# Designing a minibinder against a cyanobacterial DUF1830 protein

The target is a DUF1830 domain-containing protein from Cyanophyceae.

Target sequence: MEISVLPLVANHATTGLCYYQNATSQVQLLRIRQTLEKVIFPGDRILFHAAPEDTLDIYSSTPTGFMQIDRIACSQLQVIES

Starting minibinder sequence: QLSPEEEEIERIIRQMERLMERFKENYLRMKREEGFSEESPEFKDFKRLFRLIAYSFLEWLRERGLSISDFKRFLNLIRFLQ

This is the structural model for those sequences.
């Protein structure tokens, strides 16, 4: 009699409020897989909801199009709500 | 002469114009390619991304009280891809 222990699916982390500002001089495209896709202009700020395990992919405008320049865990972008 | 704010606005407009011209060039290239189909995932993704960028730019202009009528090439590209 063997009980198979499946890997526990990570608890679905509740989404939290996140903040990002485009502090560059370039137009950016922001992406979170299946959740967010948004163009953000220099100096603009965005508030959005994401799980801490989500990643924000940041693409910058270049002469050849959008090129990925960063990937940030959304846990690092959370607004402190305590 | 232009203020720092006006110079930044002009730089952003030039970035958007260049980006839109690349979308036009890519569209024309796709249409000439053997096997072109408007139903292909590649073309659908291209149109989705173009619309996202175009409407984001229109909103950015509106927020600043700028008229799209002053950007003829951008208007022509929007109509061209409608």
């Amino acid at each position: 009699m063997e009980i198979s222990v499946l890997p526990l699916v990570a608890n679905h982390a509740t989404t939290g409020l996140c903040y990002y500002q485009n502090a560059t001089s370039q137009v950016q495209l922001l992406r979170i897989r299946q959740t967010l896709e948004k163009v953000i202009f220099p100096g603009d700020r965005i508030l959005f909801h994401a799980a801490p395990e989500d990643t924000l992919d940041i693409y910058s405008s270049t002469p050849t199009g959008f090129m990925q320049i960063d990937r940030i865990a959304c846990s690092q972008l959370q607004v402190i709500e305590s | 002469q232009l203020s720092p704010e006006e110079e930044e606005i002009e730089r952003i407009i030039r970035q958007m114009e260049r980006l839109m011209e690349r979308f036009k060039e890519n569209y024309l290239r796709m249409k000439r390619e053997e096997g072109f189909s408007e139903e292909s995932p590649e073309f659908k993704d291209f149109k989705r991304l173009f619309r996202l960028i175009a409407y984001s730019f229109l909103e950015w202009l509106r927020e600043r009280g700028l008229s799209i009528s002053d950007f003829k090439r951008f208007l022509n590209l929007i109509r061209f891809l409608q």

Every structure and every effect on binding described here is a computer prediction, not a measurement.

## The two helices and the target surface around F41

We begin with I12->M/Q15->L/R48->F, and predicted affinity falls sharply against the starting design, our template. In the template, I12 on binder helix 1 rests against the target's F41 and P42, while Q15 hydrogen-bonds to the target's Q26 and the backbone of S25 and V27. On helix 2, R48 forms a salt bridge with the target's E37. Leucine and phenylalanine side chains cannot make these polar links, which may matter, but the model cannot place this variant reliably and we cannot divide the blame.

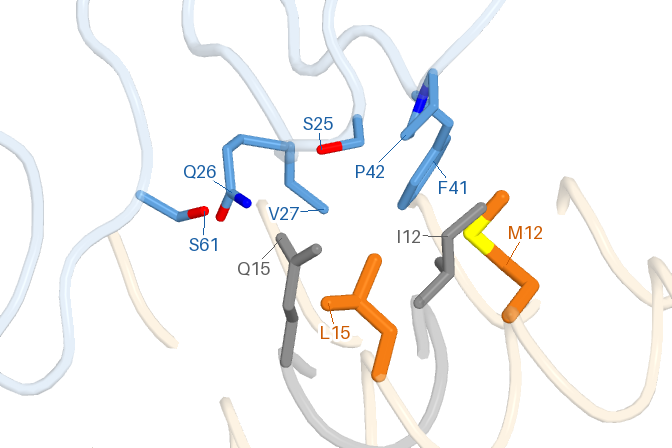
Q15->L and I12->M near the target's S25, Q26, V27, F41 and P42, with old side chains in gray, new ones in orange and target residues in blue. The close-ups each come from a single predicted structure, whose polar contacts are dashed; the description keeps to bonds found in a majority of the models.

With Q15->E alone, predicted affinity is essentially unchanged. The glutamate keeps the hydrogen bond to the target's V27 backbone and adds one to S61, but gives up S25 and Q26. The binder's R11 takes over the S25 backbone. A polar side chain of the same length seems able to trade partners here, and we keep the template.

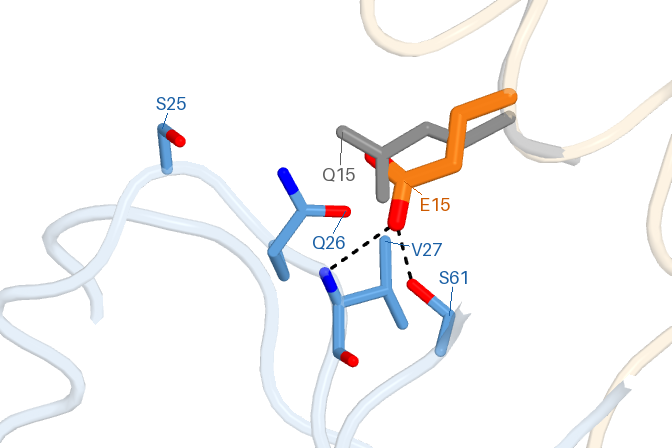
Q15->E beside the target's S25, Q26, V27 and S61.

The next design, R64->P, is predicted to bind worse. R64 sits on helix 2 and only grazes the target's D44, so the proline has little contact to lose. A likelier cause is the binder's own backbone, since proline lacks the amide hydrogen that a helix uses for its hydrogen bonds.

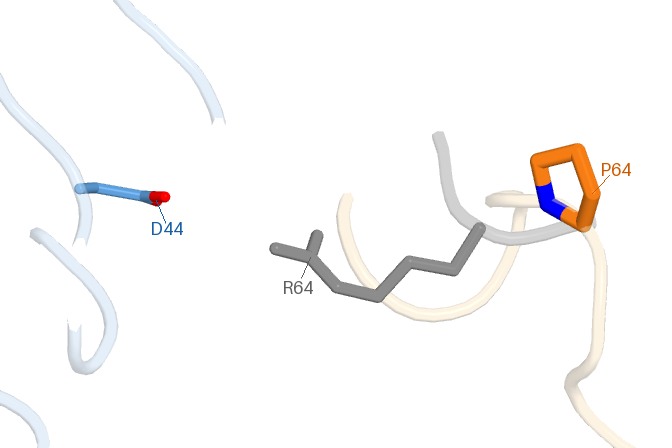
R64->P and the target's D44.

L19->N/R22->Y/L52->I is disfavored by the calculation. On helix 1, position 19 exchanges a hydrophobic contact with the target's F66 for a hydrogen bond to S61, and position 22 extends its reach from the target's T64 to G65 as well. On helix 2, the isoleucine keeps leucine's contact with the target's E37 but loses V39. The lost hydrophobic contacts may outweigh the gains, although this design cannot separate them.

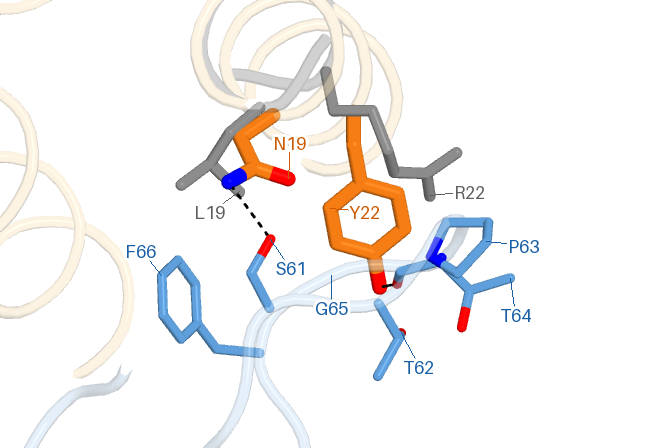
R22->Y and L19->N along the target's S61 to F66.

After F57->E, the binder is far less likely to bind, by the model. In the template, F57 on helix 2 lies against the target's F41, as do the binder's I12, M16, S56 and W60. The variant has no dependable bound structure. Presumably a carboxylate is costly in this hydrophobic cluster, where it would give up water and find no compensating charge.

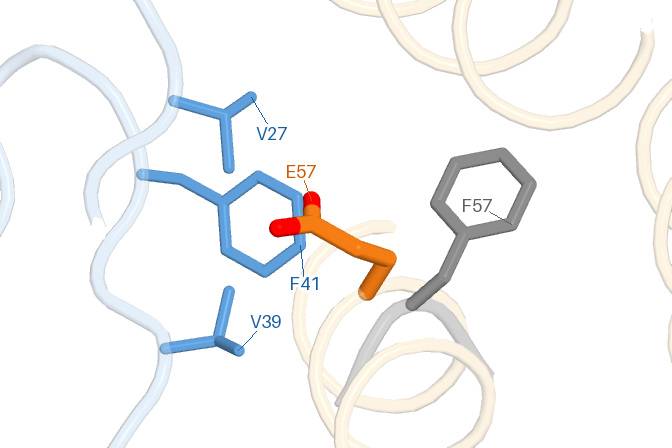
F57->E, laid onto the earlier design's pose, with the target's V27, V39 and F41.

Predicted affinity also decreases steeply for M16->F/L49->Q/R64->Y, and the binding geometry becomes uncertain. The template's flexible M16 fits against the target's V27 and F41, whereas L49 and R64 only brush the target's L29 and D44. A rigid ring at 16 might crowd the interface, and glutamine at 49 removes a hydrophobic side chain, but neither is tested alone.

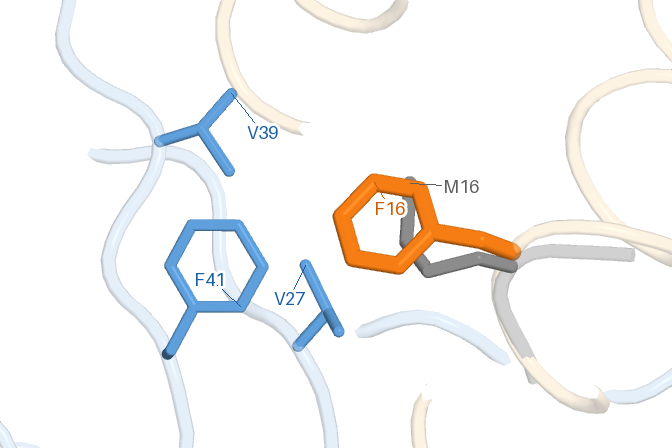
M16->F near the target's V27, V39 and F41.

## The target's T62–G65 loop and the edges of the site

Now take R22->Y by itself: predicted affinity rises. Arginine simply leans on the target's T64, while tyrosine covers both T64 and G65 and hydrogen-bonds to the T64 backbone. Glycine leaves the loop's backbone exposed, which plausibly suits a flat ring. Elsewhere, the binder's Q15 gains a hydrogen bond to the target's S61 and its L49 settles against L29, though its S56 loses touch with F41.

This design becomes the template. It also suggests that the earlier design containing Y22 was let down by L19->N, L52->I or both.

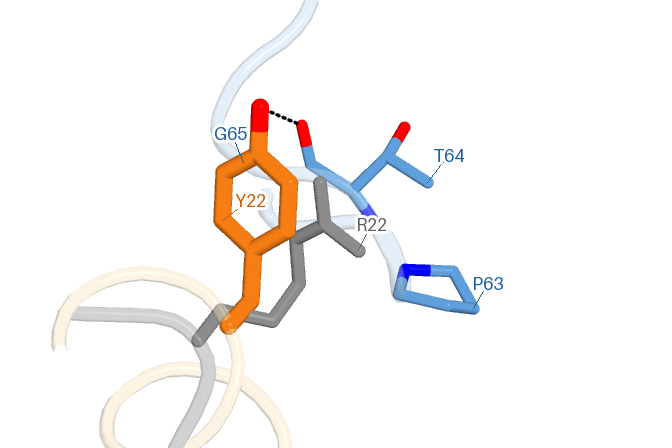
R22->Y beside the target's P63, T64 and G65.

On this new template, R48->F is predicted to bind worse. The arginine pairs with the target's E37, despite lying close to the positively charged R31. Phenylalanine removes both the attraction and the repulsion, and hardly reaches E37. A hydrophobic ring seems a poor match for this charged patch.

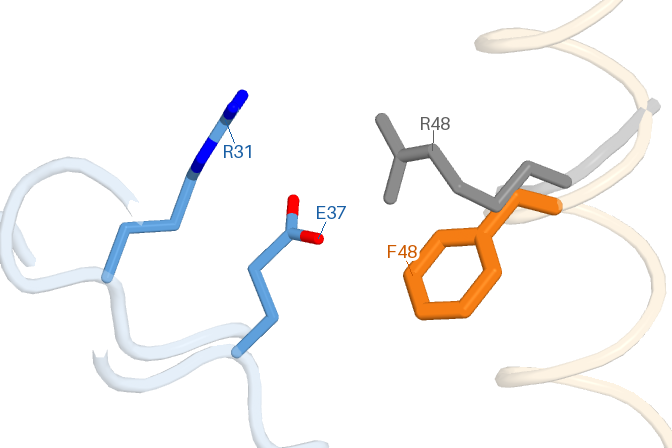
R48->F with the target's R31 and E37.

L19->V lowers predicted affinity too. The template's leucine touches the target's G65 and F66, and the shorter valine reaches only F66. Valine is also a poorer helix former, so both reach and helix stability may contribute.

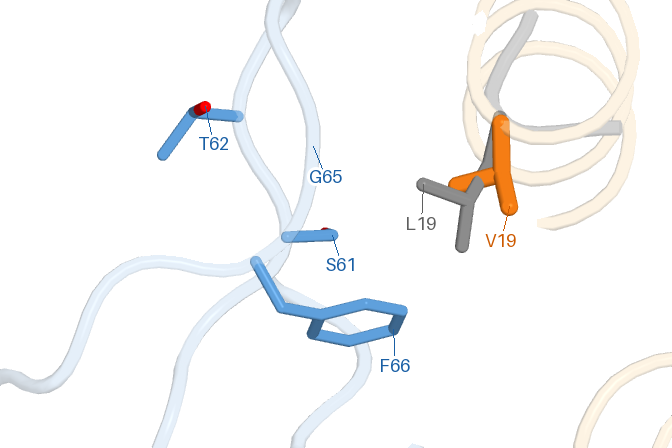
L19->V facing the target's S61, T62, G65 and F66.

R64->A makes no real difference to predicted binding, and the template stays. The arginine's faint contacts with the target's E2 and D44 disappear, as does the hydrogen bond from the binder's Q15 to the target's Q26. That alanine is tolerated supports the idea that proline's earlier penalty came from the backbone.

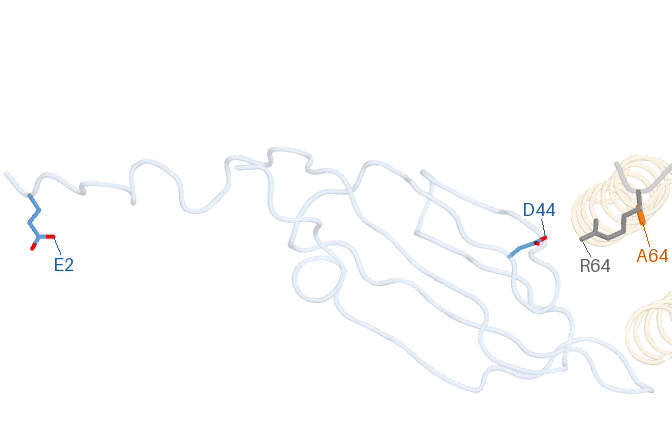
R64->A with the target's E2 and D44.

## The target's E37–D44 stretch and its surroundings

The calculation disfavors I12->V/S56->A/D70->E. Valine at 12 still meets the target's F41 and P42, and alanine at 56 keeps the target's V39 and adds F41. Position 70, in a binder loop, stays clear of the target either way. The binder's M16, however, loses its contact with F41. The cluster may be looser, but the contacts do not clearly explain the result.

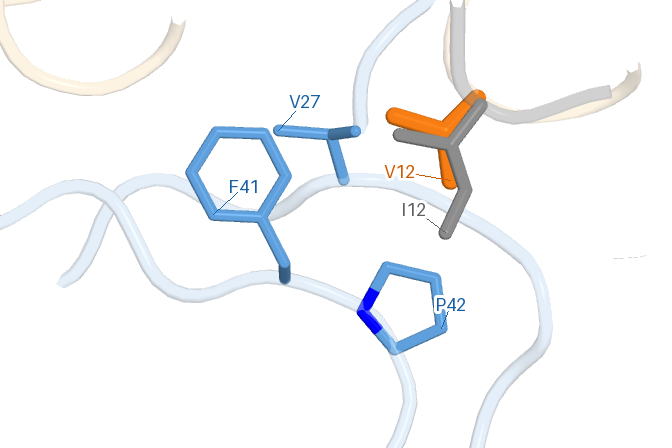
I12->V near the target's V27, F41 and P42.

For R48->Y/L52->V/S56->F, predicted affinity drops a long way, and the model finds no convincing complex. All three substitutions lie along one face of helix 2, where the template's R48 pairs with the target's E37, L52 spans E37 and V39, and S56 sits against V39. Shortening 52 could leave a gap, while a ring at 56 could push the helix away from the strand.

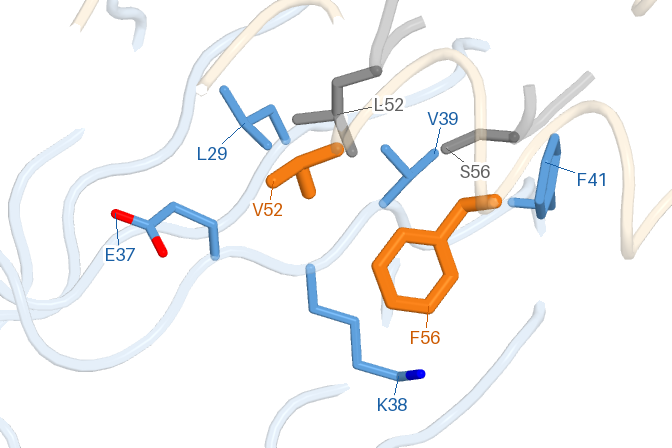
S56->F and L52->V opposite the target's L29, E37, K38, V39 and F41.

R48->D/S56->H/R64->G is likewise much less likely to bind, by the model, with no trustworthy placement on the target. Aspartate replaces the salt-bridge partner of the target's E37 with a like charge, and glycine may weaken helix 2. Histidine again puts a ring where a small serine met the target's V39. Crowding at 56 would fit this design and the previous one, though neither isolates it.

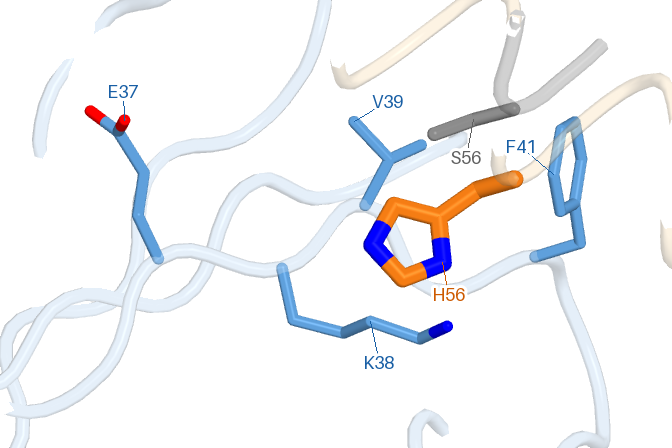
S56->H, laid onto the earlier design's pose, with the target's E37, K38, V39 and F41.

With E63->H, predicted affinity holds about level, so we stay with the template. E63 on helix 2 lies near the target's E2, another negative charge. Histidine removes that pairing and makes no lasting contact of its own, while the binder's Q15 loses its hydrogen bond to the target's Q26. The repulsion appears to matter little, perhaps because water screens it at the rim.

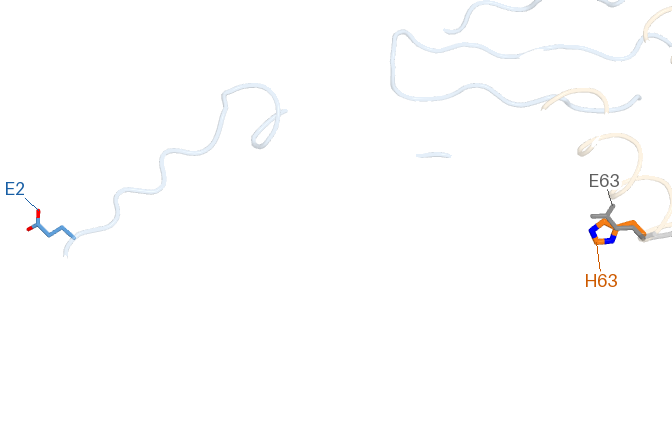
E63->H and the target's E2.

## Across the binding face

Next, Q15->N/L19->F/L52->A is predicted to bind far worse, and its position on the target is unresolved. Asparagine may be too short to reproduce Q15's hydrogen bonds to the target's S25, Q26, V27 and S61. Phenylalanine adds bulk where L19 met the target's G65 and F66, and alanine removes most of the side chain that covered E37 and V39. Any of these could be responsible.

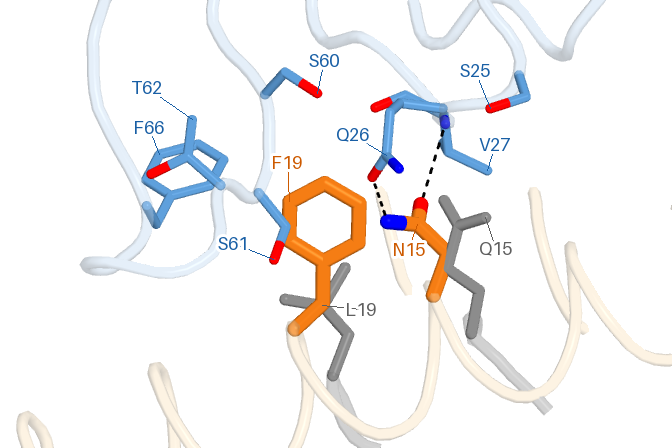
Q15->N and L19->F near the target's S25 to V27, S60 to T62 and F66.

The single substitution W60->I produces a large decrease in predicted affinity. In the template, this helix 2 tryptophan lies against the target's F41, and without it the model no longer settles on a bound arrangement. Isoleucine is hydrophobic too, so hydrophobicity alone seems insufficient. The position probably needs the breadth and reach of the indole ring.

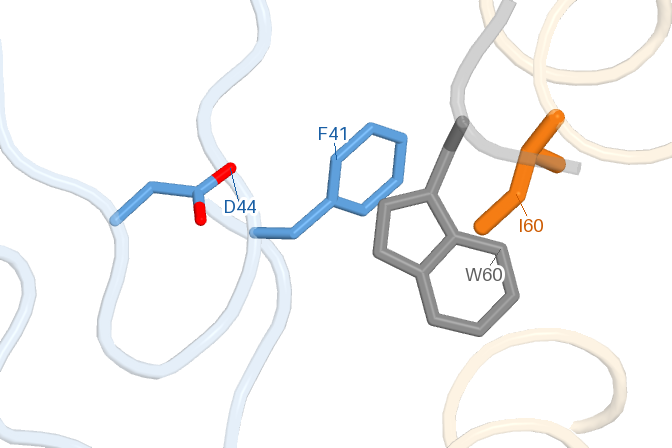
W60->I with the target's F41 and D44.

With L19->P/Y22->H/E63->D, predicted affinity falls. Proline touches the target's T62, P63 and G65 but leaves F66. Histidine still meets the target's T64, yet lacks tyrosine's backbone hydrogen bond and its contact with G65. Aspartate at 63 has no persistent partner. The binder's M16 also shifts from the target's F41 to F66, and its R18 reaches P63, as though proline were distorting helix 1.

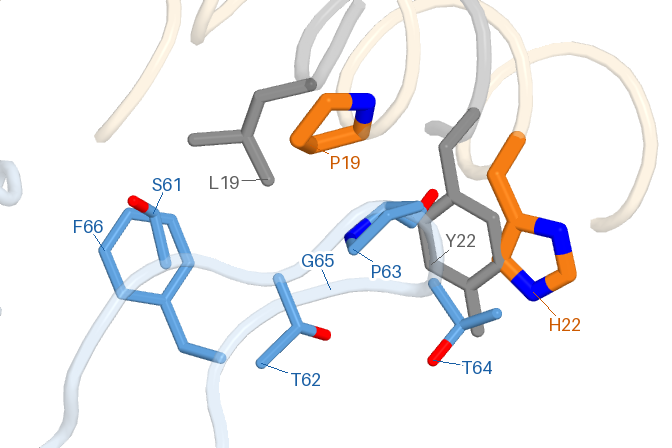
L19->P and Y22->H along the target's S61 to F66.

R48->E leaves the binder about as likely to bind as before, by the model, and is not carried forward. The salt bridge to the target's E37 goes, along with the repulsion from R31, and glutamate finds no stable partner. The binder's Q15 also lets go of the target's Q26. So the salt bridge looks dispensable, and phenylalanine's earlier penalty may instead reflect a preference for a flexible, water-friendly side chain here.

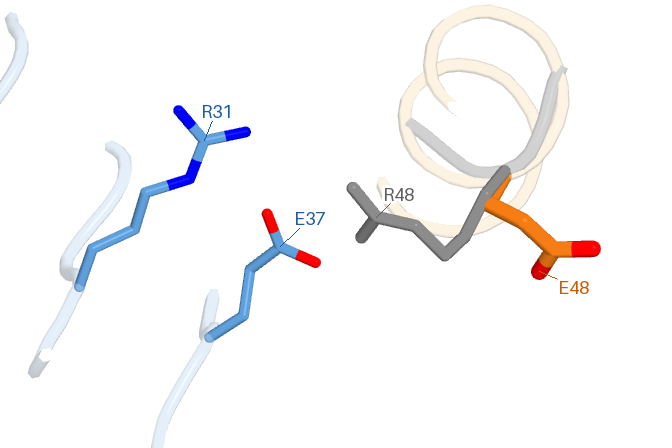
R48->E with the target's R31 and E37.

R18->Q/F23->Y/F57->Y is favored by the calculation. On helix 1, F23 only skims the target's G65, whereas Y23 lies against it and hydrogen-bonds to the F66 backbone, presumably through its added hydroxyl. Q18 lightly touches the target's P63, where arginine had no regular contact. On helix 2, Y57 stays aromatic but makes less contact with the target's F41 than F57 did. The binder's L19 also gains the target's S61, and its S56 regains F41.

The new hydrogen bond is an attractive explanation, but none of these substitutions is tested alone. All three enter the template.

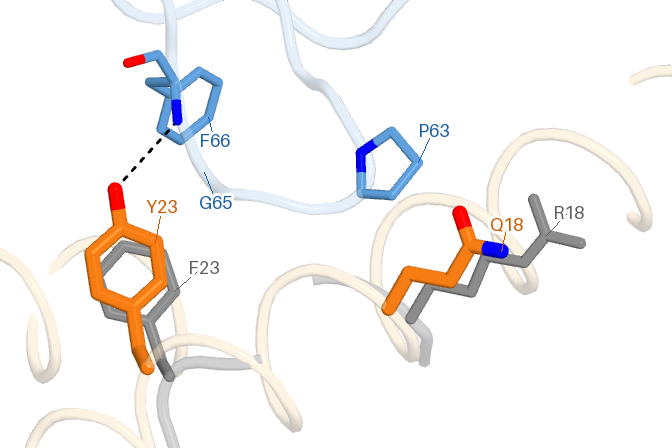
F23->Y and R18->Q beside the target's P63, G65 and F66.

## What this target asks of a binder

That design, carrying R18->Q/R22->Y/F23->Y/F57->Y, is the best overall. It is predicted to bind far better than the starting design, and the model is confident in its interface.

Final minibinder sequence: QLSPEEEEIERIIRQMEQLMEYYKENYLRMKREEGFSEESPEFKDFKRLFRLIAYSYLEWLRERGLSISDFKRFLNLIRFLQ

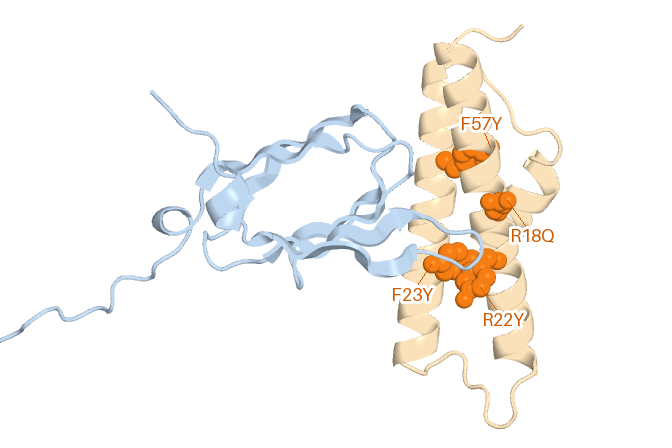
The whole final complex, with the target in pale blue, the binder in pale orange and the side chains that differ from the start as orange spheres.

The predictions favor, first, a hydrophobic cluster around the target's F41, built from the binder's I12, M16 and W60. They favor an aromatic residue at neighboring position 57, where phenylalanine and tyrosine both appear in leading designs. Glutamate at 57 and isoleucine at 60 each carry a large predicted penalty. Further along helix 2, the binder's L49, L52 and I53 cover the target's L29, V39 and F66, respectively, and position 56 probably needs to stay small.

Second, they favor tyrosine against the target's T64 to F66, where a ring can lie on the backbone and also hydrogen-bond to it. The evidence is direct for the binder's Y22 and comes only from a combination for Y23. Leucine is preferred at 19 among the residues tried. Position 15 seems to need a polar side chain long enough to reach the target's V27 backbone and S61, with glutamine and glutamate both acceptable.

Finally, the predictions are fairly indifferent to charge at the edges, accepting the binder's E48, H63 and A64 individually. They argue against proline in the helices, phenylalanine at 48 beside the target's charged patch, and trimming or charging the hydrophobic side chains that hold the center of the interface.